Designing a minibinder against a YokE-like PH domain protein

The target is a YokE-like PH domain-containing protein from Methanimicrococcus.

Target sequence: MEDILIDVRKKLSEKGFIQNDLLTWGMKREASISLNRENVFFGIKDGEFMILPFTDFNTVLYDQVKYYKKGEVEIKFLSFFGTFKITFKNGSKKKSTKYGLLAGREDIKEIILVFYD

Starting minibinder, 85 residues: SEDEEIDEQLERLRDGLSPFLNLHPRYESPDRFVLRVRDRGGRLLARIAIPAAGRTEYEIGLEALRFLRETFPDRVREVEAENAQ

A model of the two together, with the target as the first chain:
């Protein structure tokens, strides 16, 4: 199977957004009210978990990149259906979002290992 | 008790069964979800193909869960009881 993320990994690594060329592409599953699809890249840099939104591979929203420290989010791969779950912690409130991983699924295991190391 | 989403329930069941059974869930196409169950030595013990077209993850997951409960009832019951604690 051709890896559609090869060029994006190179570009994001060269720009300094990710390390180890680890990158996945997820699409938010439960955005039923939203008129816009939520595409994101997930990666890792300096032990921090990256979320980088994009509209297509040529339109990456670099100014909206977010990096999360351990303790600010919980990340979990639910392997049965290939779903990636992120739980955001904001004080006493928790919010969870699920993404279907569309590419780079094997990178997610290493991203999780590096994040929780 | 809180509602647990079907994929989280299946993930916990998969983890609890892992000393005995290897579960290999996979979409073979957008329309076809397959679950293979192997023993620790890799021998195929059971397999189900679940049509996925027009069906939710919940519906597919319930069929997978029913298959596991019917095919490996003692192991699944034990793990589900442990997970309920």
């Amino acid at each position: 199977m051709e890896d559609i993320l090869i060029d994006v990994r190179k570009k994001l690594s060269e720009k300094g957004f990710i390390q180890n060329d680890l990158l996945t592409w997820g699409m938010k599953r439960e955005a039923s009210i939203s008129l816009n699809r939520e595409n994101v890249f997930f990666g890792i840099k300096d032990g921090e978990f990256m979320i980088l939104p994009f509209t297509d591979f040529n339109t990456v929203l670099y100014d909206q990149v977010k990096y999360y420290k351990k303790g600010e989010v919980e990340i979990k791969f639910l392997s049965f259906f290939g779903t990636f779950k992120i739980t955001f912690k904001n004080g006493s409130k928790k919010k969870s979002t699920k993404y279907g991983l569309l590419a780079g699924r094997e990178d997610i295991k290493e991203i999780i290992l590096v994040f929780y190391d | 008790s809180e509602d647990e989403e079907i994929d989280e329930q299946l993930e916990r069941l998969r983890d609890g069964l892992s000393p005995f059974l290897n579960l290999h869930p996979r979409y073979e196409s957008p329309d076809r979800f397959v679950l293979r169950v192997r023993d620790r030595g890799g021998r195929l013990l059971a397999r189900i193909a679940i049509p996925a077209a027009g069906r939710t993850e919940y519906e597919i997951g319930l069929e997978a869960l029913r298959f596991l409960r019917e095919t490996f009832p003692d192991r699944v019951r034990e793990v589900e009881a442990e997970n309920a604690q």

The site on the target centres on a loop carrying S79, F80 and F81, with L78 and T83 on adjoining strands and positively charged R29, K76, K98 and R105 nearby. The binder meets it with two helices and part of a sheet. All the structures and outcomes that follow are computed, not measured.

In the first helix, the starting binder offers mostly charged side chains, while in the second, E57 forms a salt bridge with target R29 and touches F81, and A64 rests against target F80. Is E57R+A64D an upgrade over the start? No, it is predicted to be a large downgrade. No reliable bound arrangement emerges. Arginine probably repels R29, and aspartate puts a charge against an aromatic ring, but this trial cannot separate the two effects.

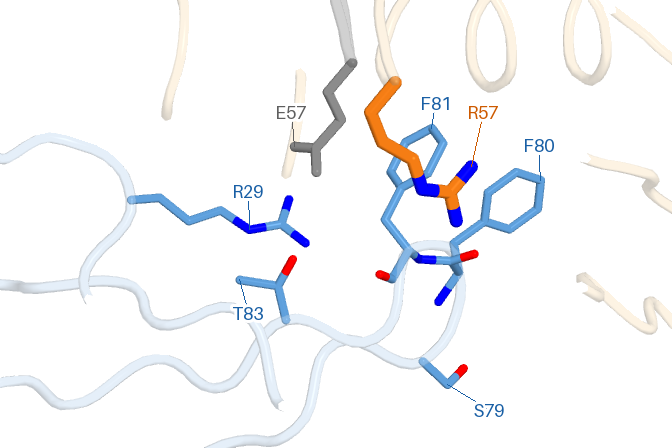
E57R laid onto the earlier pose near target R29, F80 and F81, with the old side chain gray, the new one orange and target residues blue. In every panel, a dashed line is a polar contact in that particular model; only those that persist from model to model count as bonds in the text.

Binder R14, in the first helix, hydrogen-bonds to target S79. Does R14H strengthen binding? No, predicted binding gets weaker. The variant cannot be placed with confidence, perhaps because the shorter histidine fails to reach S79.

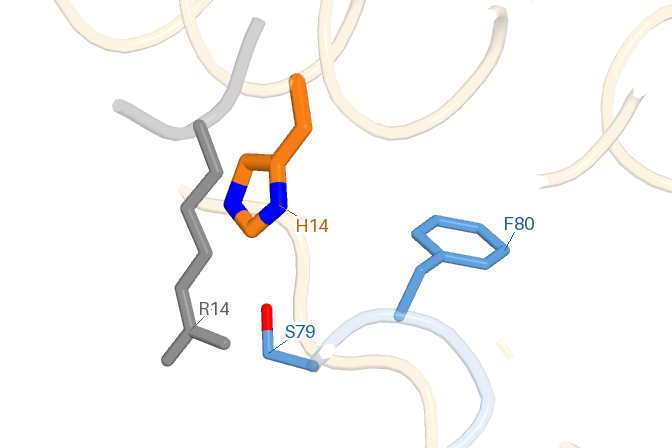
R14H beside target S79 and F80.

Binder D7, also in the first helix, pairs with target K98 as E57 does with R29, and both touch target F81. After D7I+E57M, does the binder hold on more or less avidly? Less avidly, the prediction suggests. Its position becomes uncertain. Hydrophobic side chains might suit F81, but they apparently cannot make up for the salt bridges.

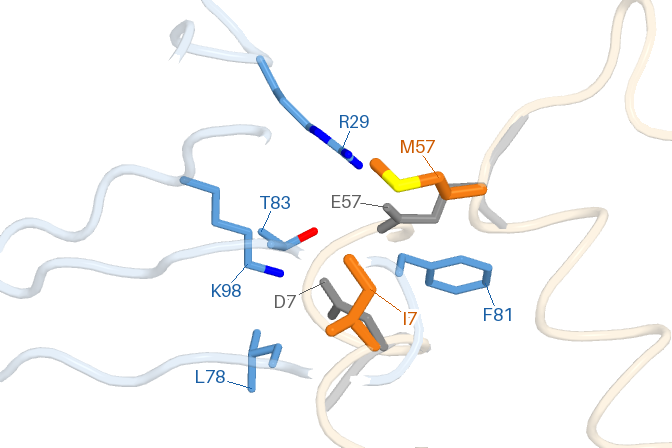
D7I+E57M laid onto the earlier pose, with target R29, F81 and K98.

The next trial replaces the same acidic residues. Is D7L+E57W a tighter or a looser binder than the start? Looser, as modelled. Again no convincing pose appears, and the missing negative charges are a plausible common cause.

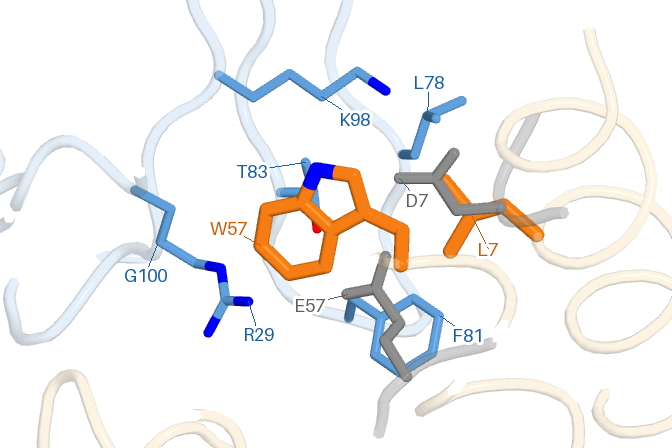
D7L+E57W near target R29, L78, F81 and K98.

Binder L10 lies in the first helix against target F80. Is L10E better, worse or the same for binding? Far worse, by prediction. The complex has no dependable arrangement. Burying a carboxylate against phenylalanine costs it its surrounding water and offers no opposite charge, which likely explains the loss.

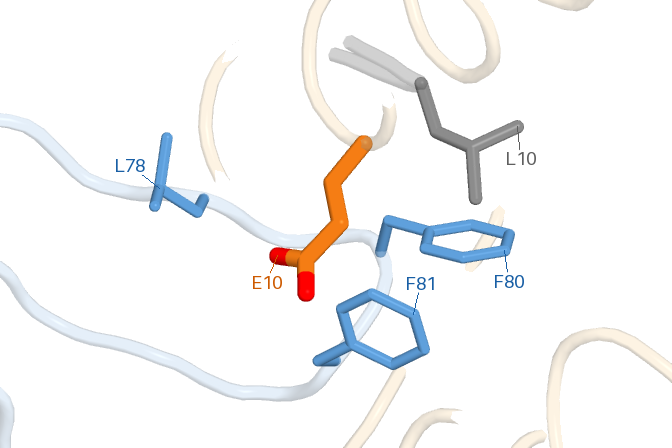
L10E with target L78, F80 and F81.

Binder P30 sits in a loop and makes no consistent contact with the target. Is binding lost with P30R? No, predicted binding improves. The arginine lies against target A31 and hydrogen-bonds to its backbone, probably adding a foothold that proline, with no hydrogen-bond donor, cannot supply. The P30R design becomes the current lead.

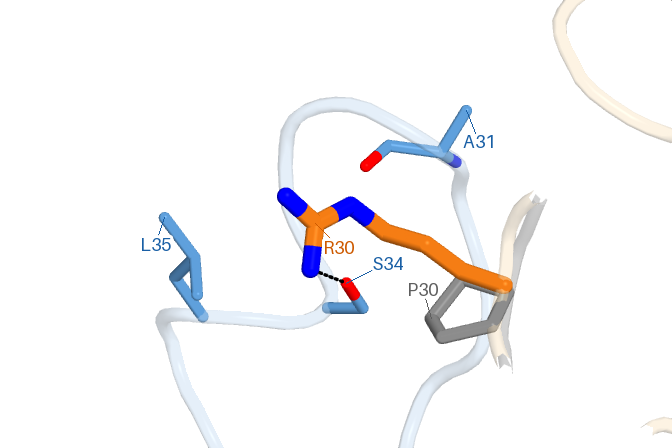
P30R near target A31, S34 and L35, with the old binder laid onto the new pose.

In the current lead's first helix, E4 touches target K76 and L78, while L10 touches target F80 and F81. Is E4Y+L10I an upgrade? No, it is a computed downgrade. The binder shifts, its tyrosine finds no lasting partner, and its isoleucine keeps only F80. Losing the acid near K76 or reshaping the side chain near F81 could each be responsible.

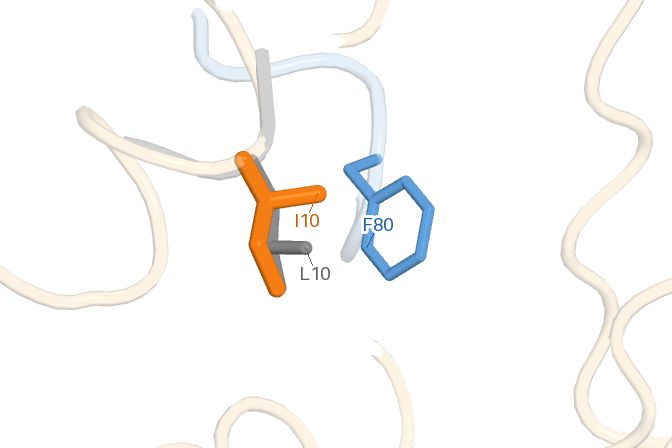
L10I beside target F80, with the old binder laid onto the new pose.

Binder F33, on the second strand, presses against target F80 and F81. Does F33I strengthen binding? Yes, it strengthens predicted binding. Isoleucine touches only F81, but binder L23 now meets target F80, and binder Y27 hydrogen-bonds to target T83 and rests on G100. The smaller side chain may let the neighbouring strand settle closer. F33I joins P30R in the current lead.

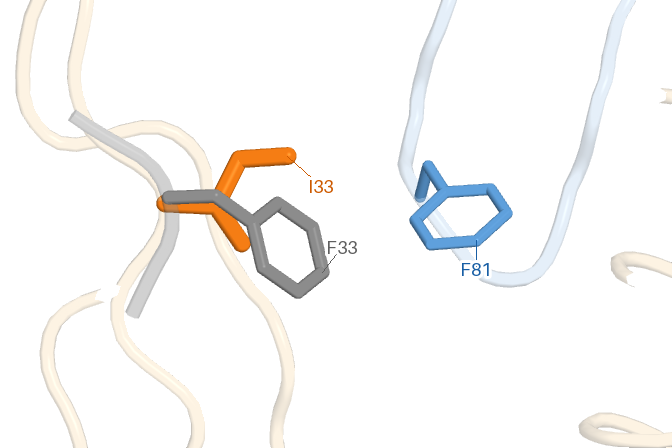
F33I beside target F81, with the old binder laid onto the new pose.

Binder E57 now forms salt bridges with target R29 and K98, hydrogen-bonds to T83, and nestles against L78, T83 and K98. After E57W alone, is binding more or less avid? Much less avid, according to the prediction. No trustworthy pose remains. Tryptophan is bulky and uncharged, so it probably neither fits this space nor satisfies the positive charges around it.

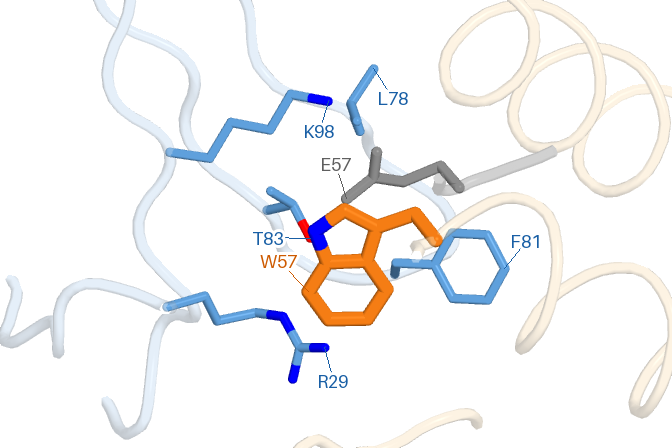
E57W among target R29, T83 and K98.

Binder L23, on the first strand, leans on target F80. Relative to the current lead, is L23I tighter or looser? Neither; predicted affinity is about the same. Isoleucine keeps the contact, suggesting that either hydrophobic shape serves here. The mutation is not kept.

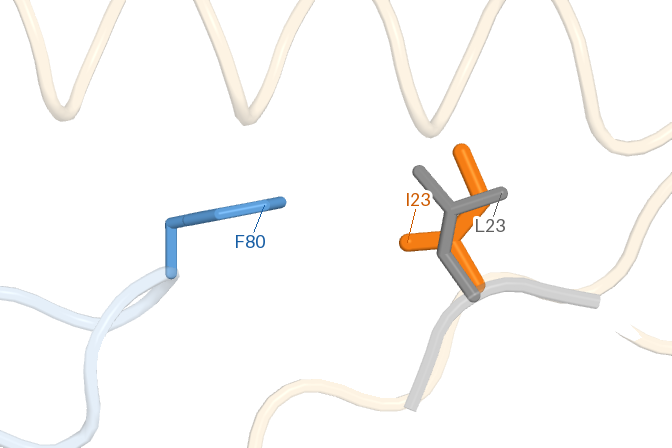
L23I beside target F80.

Binder D3, in the first helix, forms a salt bridge with target K98, and binder S29, on the first strand, grazes target L102. Is D3I+S29H better, worse or the same? Far worse, as computed. Isoleucine reaches target L78, but histidine has no stable contact. Binder E11 and Y27 lose their hydrogen bonds to target S79 and T83, and binder L23 leaves target F80. Losing the salt bridge may loosen the wider interface, though the histidine could also contribute.

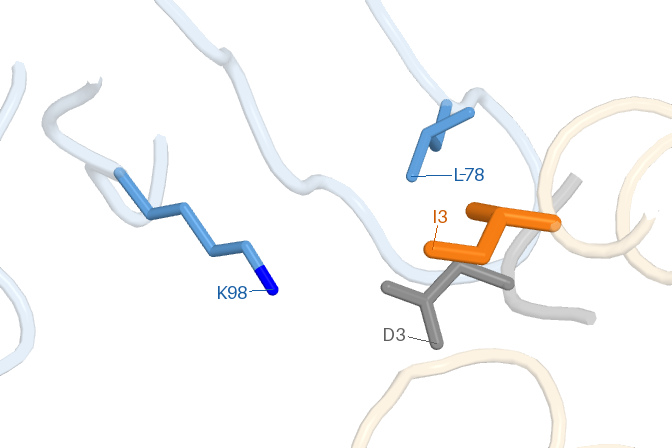
D3I with target L78 and K98.

Binder R14 now touches target F80 and sits near the like charge of target R105. Binder A52, in a loop, makes a backbone hydrogen bond with target R29. Is binding lost with R14K+A52Y? No, it is predicted to be roughly preserved. Lysine still touches F80, and tyrosine keeps the backbone bond while adding contact with target M27 and R29, but binder L23 parts from F80. Gains and losses may cancel, and the current lead stands.

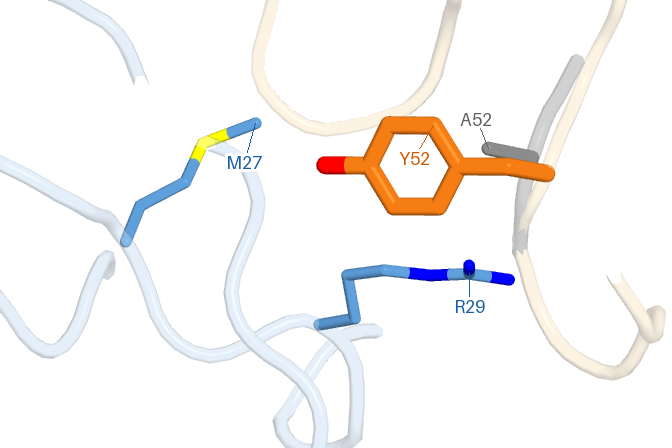
A52Y beside target M27 and R29.

Stay with binder A52 and its backbone bond to target R29. Is A52K an upgrade? No, it is a large predicted downgrade. The lysine makes no sustained contact with the target, plausibly because its positive charge drives the loop away from R29.

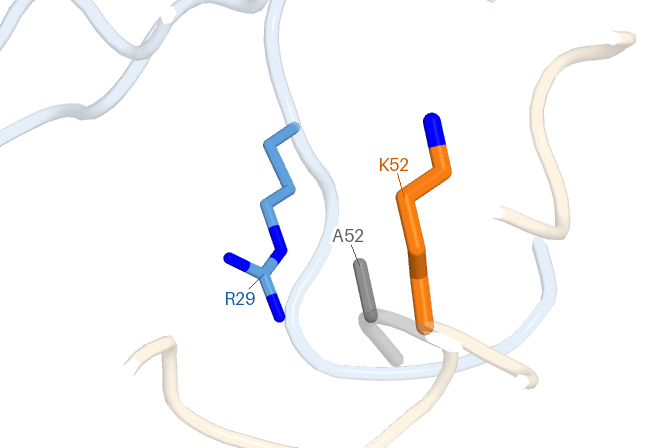
A52K with target R29.

Does A52I, at that same loop position, strengthen binding? No, modelled binding stays about the same, and alanine remains. Isoleucine only brushes target R29. Since both it and tyrosine are tolerated, lysine's trouble looks more like charge than size.

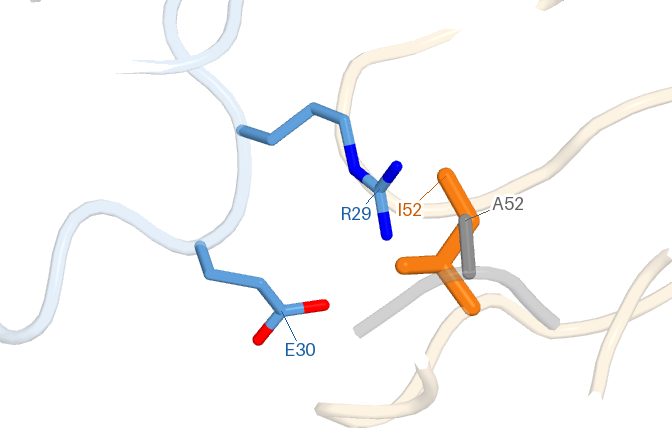
A52I near target R29 and E30.

Binder I6 and D15 lie in the first helix, and neither regularly touches the target. After I6M+D15H, does the binder bind more or less avidly? More avidly, the prediction indicates. Neither new residue makes a steady contact either, so the contacts do not explain the gain, and neither mutation can be credited alone. Both enter the current lead.

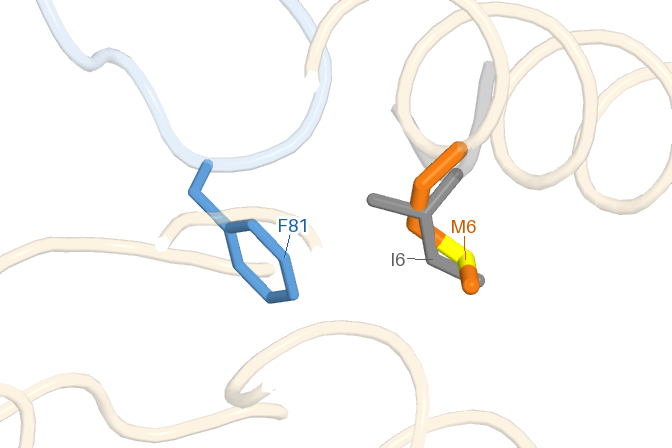
I6M with target F81.

Binder E57 still bridges target R29 and K98, touches L78 and hydrogen-bonds to T83. Is E57T tighter or looser than the current lead? Far looser, as predicted. Threonine hydrogen-bonds to R29, but the salt bridges are gone, the binder moves, and its A52 loses the backbone bond to R29. With a small polar residue and a large aromatic one both faring badly, glutamate's charge and reach seem to be what matter.

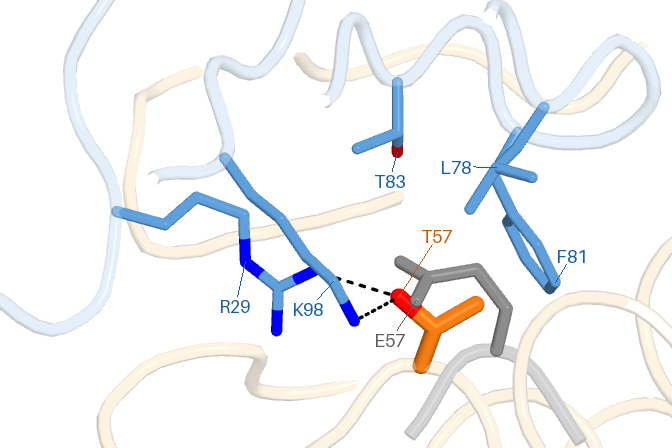
E57T among target R29, T83 and K98.

Binder I48, on the third strand, has no persistent contact with the target. Is I48R better, worse or the same? About the same in predicted binding. Arginine also finds no partner, presumably because this position lies away from the interface, and it is not carried forward.

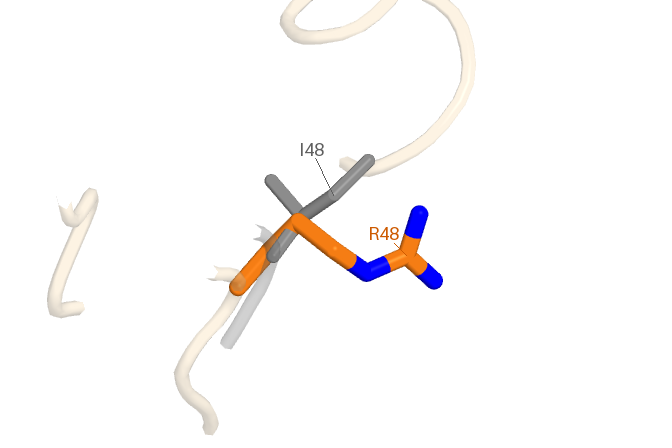
I48R, with no target residue close enough to be drawn.

The best design overall is I6M+D15H+P30R+F33I. It is predicted to bind far better than the start, and its interface is modelled with confidence.

Final sequence: SEDEEMDEQLERLRHGLSPFLNLHPRYESRDRIVLRVRDRGGRLLARIAIPAAGRTEYEIGLEALRFLRETFPDRVREVEAENAQ

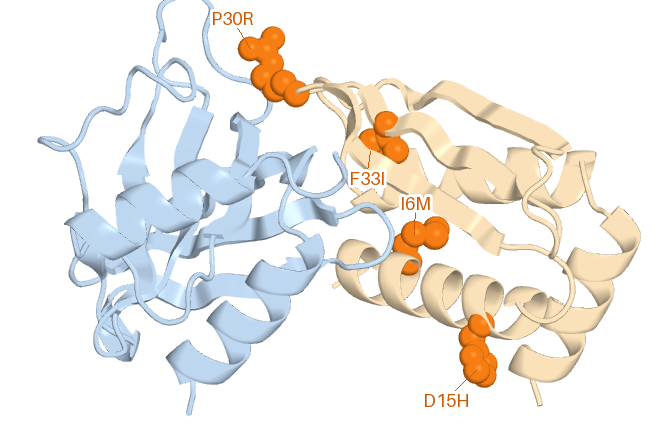
The whole final complex, with the target pale blue, the binder pale orange and the side chains that differ from the start as orange spheres.

So what does this target want from a binder? The predictions favor hydrophobic side chains around target F80 and F81, supplied by binder L10, P25, I33 and I60, with isoleucine preferred to the larger phenylalanine at 33. Around that patch they favor acids facing the target's positive residues. The clearest case is binder E57 between target R29 and K98, accompanied by binder D3 at target K98 and binder E4 at target K76.

Hydrogen bonds complete the modelled interface: binder D7 and E11 engage the target's S79 and F80 loop, binder Y27 reaches target T83, and the backbones of binder A52 and R55 hold target R29. At binder position 30 the predictions prefer arginine to proline, and it ends up against target M27 and K28. They also favor M6 and H15 as a pair, for reasons the contacts leave open. They disfavor an acid against the target's phenylalanines, a positive charge at binder position 52, and every tested variant that gives up glutamate at 57.